Biochemist: The target is 4a-hydroxytetrahydrobiopterin dehydratase from Bacteroidota.

Target sequence: MERILQKQWEEKDKKLYKAVIFKDFQEAFLFMIRVAFLAEKNNHHPKWTNEWNKVEIWLYTHDAGDVVTEKDRNLAKEIDKLLEVEIR

Starting minibinder sequence: SLKFKKVKTKKQRKAARRFQRFVLRTVKMVKRELDGEDMTDEEVEDLIDKAFGKGTVVDLGLKTGKPSATLAPPNQ

Predicted complex (target, then binder):
Amino acid sequence: MERILQKQWEEKDKKLYKAVIFKDFQEAFLFMIRVAFLAEKNNHHPKWTNEWNKVEIWLYTHDAGDVVTEKDRNLAKEIDKLLEVEIR
Amino acid sequence: SLKFKKVKTKKQRKAARRFQRFVLRTVKMVKRELDGEDMTDEEVEDLIDKAFGKGTVVDLGLKTGKPSATLAPPNQ
Repeated sequence: MERILQKQWEEKDKKLYKAVIFKDFQEAFLFMIRVAFLAEKNNHHPKWTNEWNKVEIWLYTHDAGDVVTEKDRNLAKEIDKLLEVEIR
Repeated sequence: SLKFKKVKTKKQRKAARRFQRFVLRTVKMVKRELDGEDMTDEEVEDLIDKAFGKGTVVDLGLKTGKPSATLAPPNQ
């Protein structure tokens, strides 16, 4: 059953943006830790914030002039896969 | 100014330690899920510093159950 609320990635201000709302902080933090391992594997890290059960994510590539590159699009896809498993 | 320094009362230090234990437990749990291996506390701290920024575990623990964090822009 659905335990999170999310929207599709939005490309704005030269960044990919997503917000995800979890049941509580523990679920939000668990998700962030899973993304942290994913970011280390890809050697590409998001800019993100967390406030209790809310996680906001911005993806862009600094070395490319703070714009979206394929690295950002690939990380976005992997993050979506994490959320699909958590939803199921 | 006093607002830019962390006030570290006994209550704040206890909260920070409790959150640190929660972080260590959570990261180690995820590692075991991924490949069945343990991490040292130092390895966990390195992961957290890279993902959230240096000193973030202490800063998050100082908030009364509503931590927030902002990471630096993506590497490369």

Every structure and outcome here is predicted, and none rests on binding measurements.

What does p.Gly65Tyr do in a loop of the binder?

Structural biologist: The ranking hardly moves, so the starting design remains the reference, our running best. Gly65 only grazes target Trp52, and tyrosine finds no lasting partner. The pose shifts, with binder Thr26 gaining target Ile33 and binder Ala51 losing target Ala36.

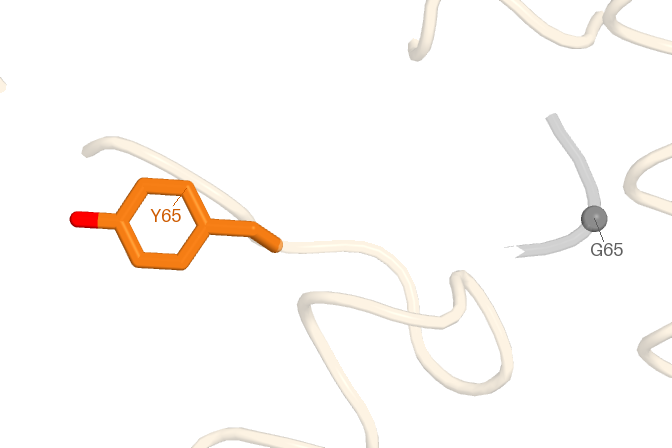
The p.Gly65Tyr site, with the old binder overlaid on the new pose, the old side chain gray and the new orange; target residues, blue in close-ups, are too distant to appear. In every panel, a dashed line is a polar contact in that particular model; the text goes by what most predictions agree on, which may be fewer bonds.

Biochemist: And p.Lys31Leu, in the first helix?

Structural biologist: It ranks far lower. Lys31 lies against target Phe37, whereas the leucine variant cannot be placed reliably. A more hydrophobic residue does not automatically suit an aromatic neighbour.

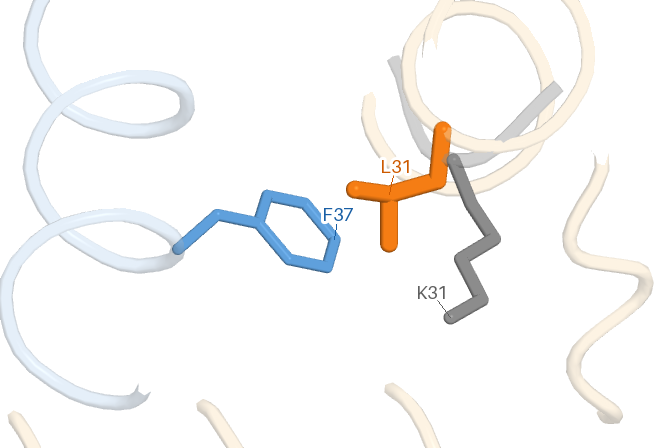
The p.Lys31Leu variant overlaid on the earlier pose, beside target Phe37.

Biochemist: What about p.Phe52Arg, in the second helix?

Structural biologist: The modelled interface deteriorates sharply. Phe52 nestles among target Met32, Ile33 and Trp48, and with arginine no dependable pose emerges. This nonpolar patch probably accommodates a charge poorly.

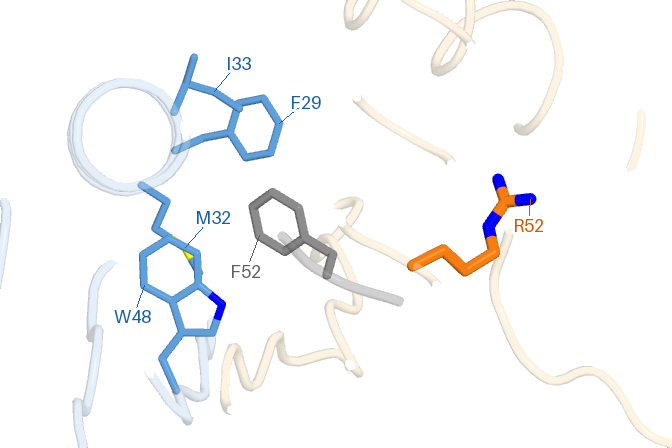
The p.Phe52Arg variant overlaid on the earlier pose, with target Phe29, Met32, Ile33 and Trp48.

Biochemist: How does p.Phe52His fare?

Structural biologist: It ranks lower than the reference. Histidine still touches target Trp48 and hydrogen-bonds to it, but loses Met32 and Ile33. Elsewhere, binder Pro67 gains a backbone hydrogen bond with target Trp52, and binder Ser68 meets target Glu51. These apparently cannot replace phenylalanine's hydrophobic packing.

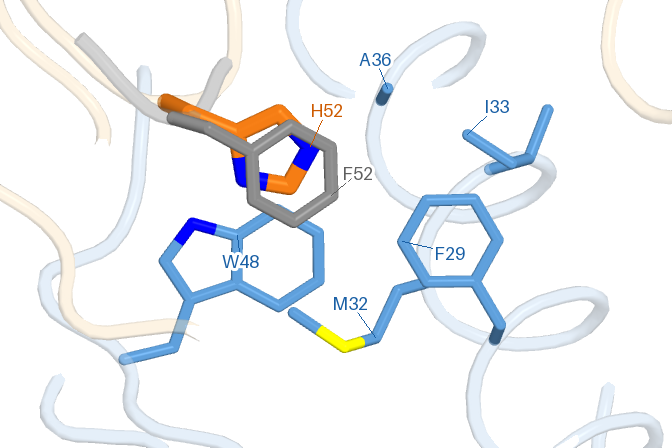
The p.Phe52His change among target Phe29, Met32, Ile33, Ala36 and Trp48.

Biochemist: What happens with p.Leu47Arg, also in the second helix?

Structural biologist: The design ranks much lower. Leu47 contacts target Ala36, Phe37 and Glu40, while the variant's placement is uncertain. Arginine could in principle pair with the glutamate, but the nonpolar neighbours seem to matter more.

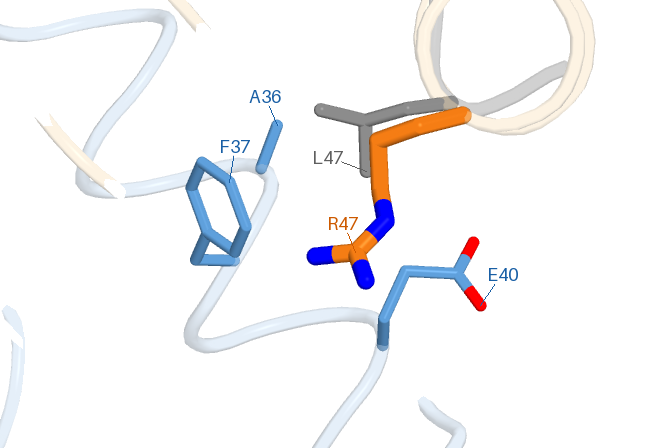
The p.Leu47Arg change near target Ala36, Phe37 and Glu40.

Biochemist: Back in the first helix, what does p.Lys31Ile do?

Structural biologist: The modelled interface deteriorates badly. As with leucine, the arrangement with lysine against target Phe37 gives way to an unreliable pose. Lysine's reach, flexibility or charge may be needed, but the contacts cannot say which.

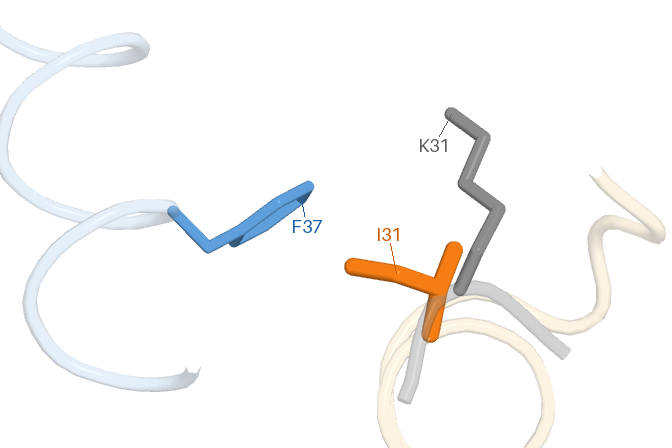
The p.Lys31Ile change beside target Phe37.

Biochemist: And p.Ala69Gly, in the binder's second strand?

Structural biologist: This step ranks higher and becomes the reference. Ala69 only brushes target Thr49 and Asn50, and glycine holds no consistent contact. The pose shifts, bringing binder Thr26 against target Ile33. That also happens with p.Gly65Tyr without benefit, so the contacts leave the gain unexplained.

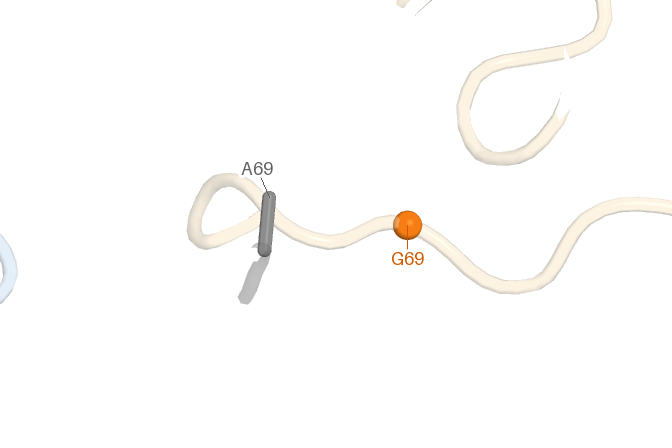
The p.Ala69Gly site, with the old binder overlaid on the new pose and no target residue in range.

Biochemist: What comes of p.Leu34Ala, in the first helix?

Structural biologist: It ranks far below the reference. Leu34 leans on target Phe37, and alanine keeps no regular contact with the target. A methyl group is presumably too short to cover the ring.

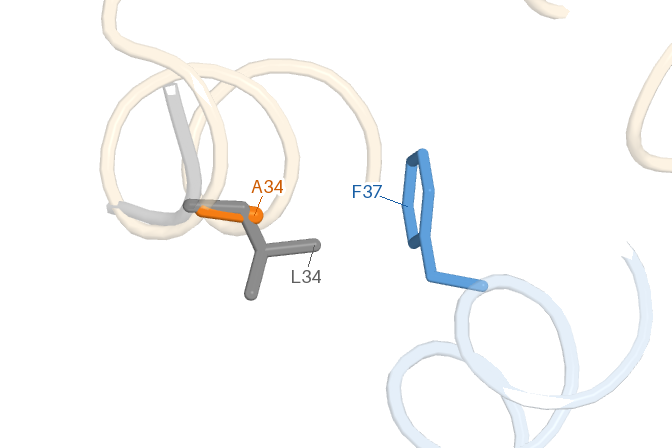
The p.Leu34Ala change with target Phe37.

Biochemist: What about p.Met39Tyr, in the loop between the helices?

Structural biologist: There is a large deterioration in the modelled interface. Met39 also rests on target Phe37, and the variant has no trustworthy pose. A rigid ring may not fit where flexible methionine does.

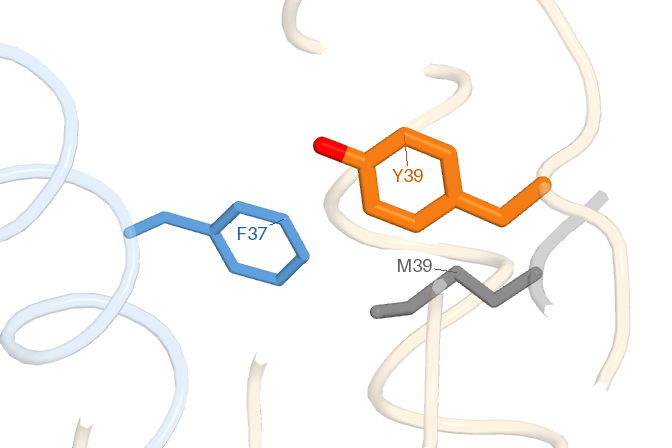
The p.Met39Tyr change next to target Phe37.

Biochemist: How does p.Lys14Arg do, in the first helix?

Structural biologist: It ranks about level, and the reference stands. Neither residue engages the target consistently, and the positive charge is preserved.

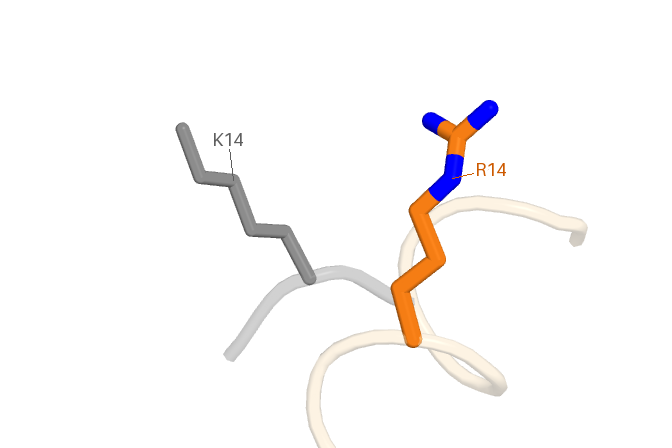
The p.Lys14Arg site, with no target residue near enough to draw.

Biochemist: And p.Glu33Gln, further along that helix?

Structural biologist: The ranking is essentially unchanged, so Glu33 stays. Its salt bridge to target Arg34 becomes a hydrogen bond, while binder Phe22 loses touch with target Phe25. A neutral polar partner appears to serve this arginine about equally well.

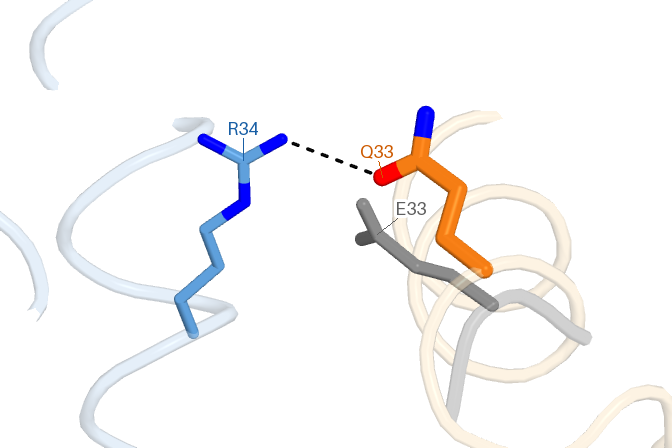
The p.Glu33Gln change beside target Arg34.

Biochemist: What does p.Lys50Arg do in the second helix?

Structural biologist: The modelled interface improves, and Arg50 joins Gly69 in the reference. In the preceding reference, Lys50 simply forms a salt bridge with target Glu40. Arginine keeps the bridge and also packs against that residue, perhaps helped by its broad guanidinium group. The gain comes despite binder Phe22 losing target Phe25 and binder Leu47 losing target Ala36.

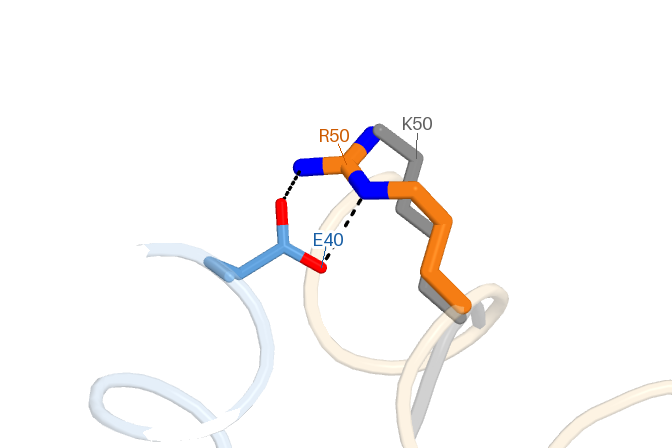
The p.Lys50Arg change with target Glu40.

Biochemist: What about p.Gly69Leu, in the second strand?

Structural biologist: It ranks far higher and becomes the reference, retaining Arg50. Where glycine has no stable partner, leucine reaches target Phe25, Phe29 and Asn50, with a backbone hydrogen bond to Asn50. Binder Ala51, Lys66 and Pro67 also gain packing against target Ala36, Trp52 and Phe25, respectively. Leucine probably fills a hydrophobic space that neither alanine nor glycine can span.

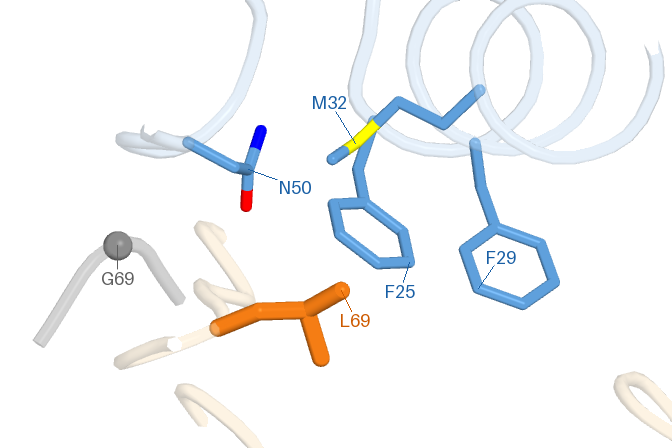
The p.Gly69Leu change, with the old binder overlaid on the new pose, among target Phe25, Phe29, Met32 and Asn50.

Biochemist: And p.Pro67Trp, in the loop just before that strand?

Structural biologist: That step ranks lower. Both residues contact target Phe25, but tryptophan loses proline's backbone hydrogen bond with target Trp52. Proline's constrained ring may shape the loop for that pairing.

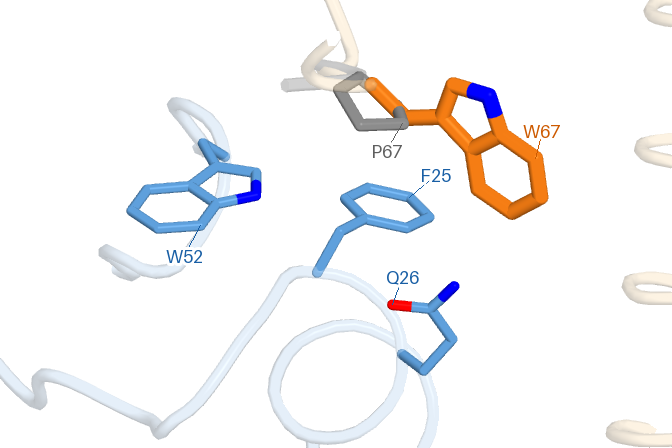
The p.Pro67Trp change near target Phe25, Gln26 and Trp52.

Biochemist: How does p.Thr26Ile fare in the first helix?

Structural biologist: It roughly ties with the reference and is not carried forward. Both branched side chains touch target Phe29, Leu30 and Ile33, so extra hydrophobicity seems to add little.

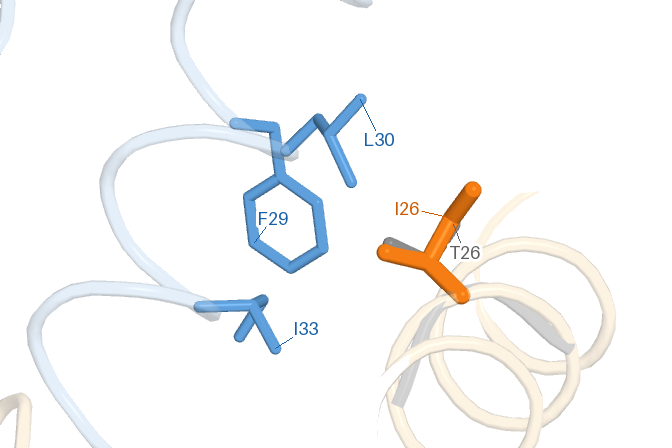
The p.Thr26Ile change with target Phe29, Leu30 and Ile33.

Biochemist: And p.Val30Leu, a helical turn away?

Structural biologist: The modelled interface neither improves nor deteriorates appreciably, so Val30 stays. Leucine keeps target Ile33 and Arg34 but trades target Phe37 for target Leu30. Binder Leu47 regains target Ala36, while binder Thr26 loses target Leu30 and Ile33. The gains and losses plausibly cancel.

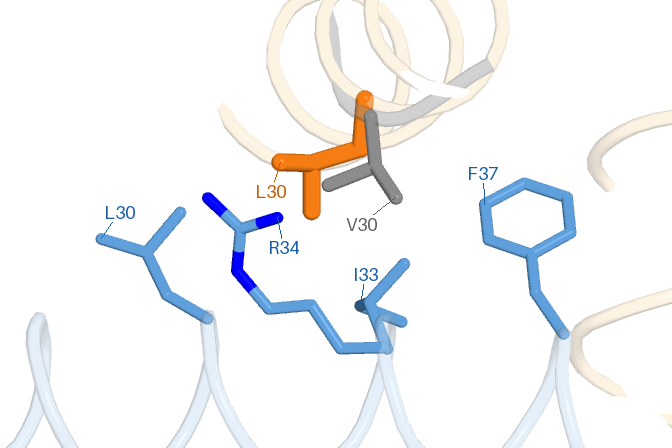
The p.Val30Leu change among target Leu30, Ile33, Arg34 and Phe37.

Biochemist: Which design ranks highest overall?

Structural biologist: The one carrying p.Lys50Arg and, by way of glycine, p.Ala69Leu. It ranks far above the start, and its interface is predicted with confidence.

Final sequence: SLKFKKVKTKKQRKAARRFQRFVLRTVKMVKRELDGEDMTDEEVEDLIDRAFGKGTVVDLGLKTGKPSLTLAPPNQ

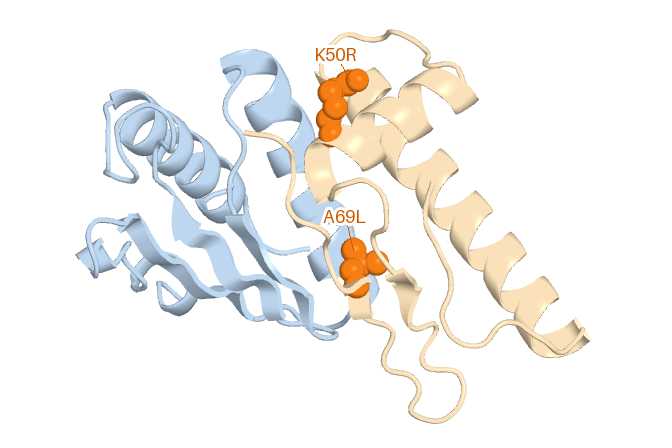
The whole final complex, with the target pale blue, the binder pale orange and side chains differing from the start as orange spheres.

Biochemist: What does this target want from a binder?

Structural biologist: The predictions favor hydrophobic cover along the target helix running through Phe25, Phe29, Met32, Ile33 and Phe37. Binder Leu69 reaches the first two, and binder Phe52 links the middle of this face to target Trp48. Binder Phe19, Phe22, Val23 and Val27 also line the helix, though no step tests them.

Around target Phe37, they favor binder Lys31, Leu34, Met39 and Leu47. At the polar edges, they prefer binder Arg50 against target Glu40, and accept glutamate or glutamine at binder position 33 facing target Arg34. Proline is favored at binder position 67, whose backbone pairs with target Trp52.

In the binder, the predictions argue against arginine at 47 or 52, histidine at 52, leucine or isoleucine at 31, alanine at 34, tyrosine at 39 and tryptophan at 67. Extra bulk at 26, 30 or 65 brings no clear benefit, whereas at 69, where leucine reaches the target's aromatic rings, it brings a large predicted gain.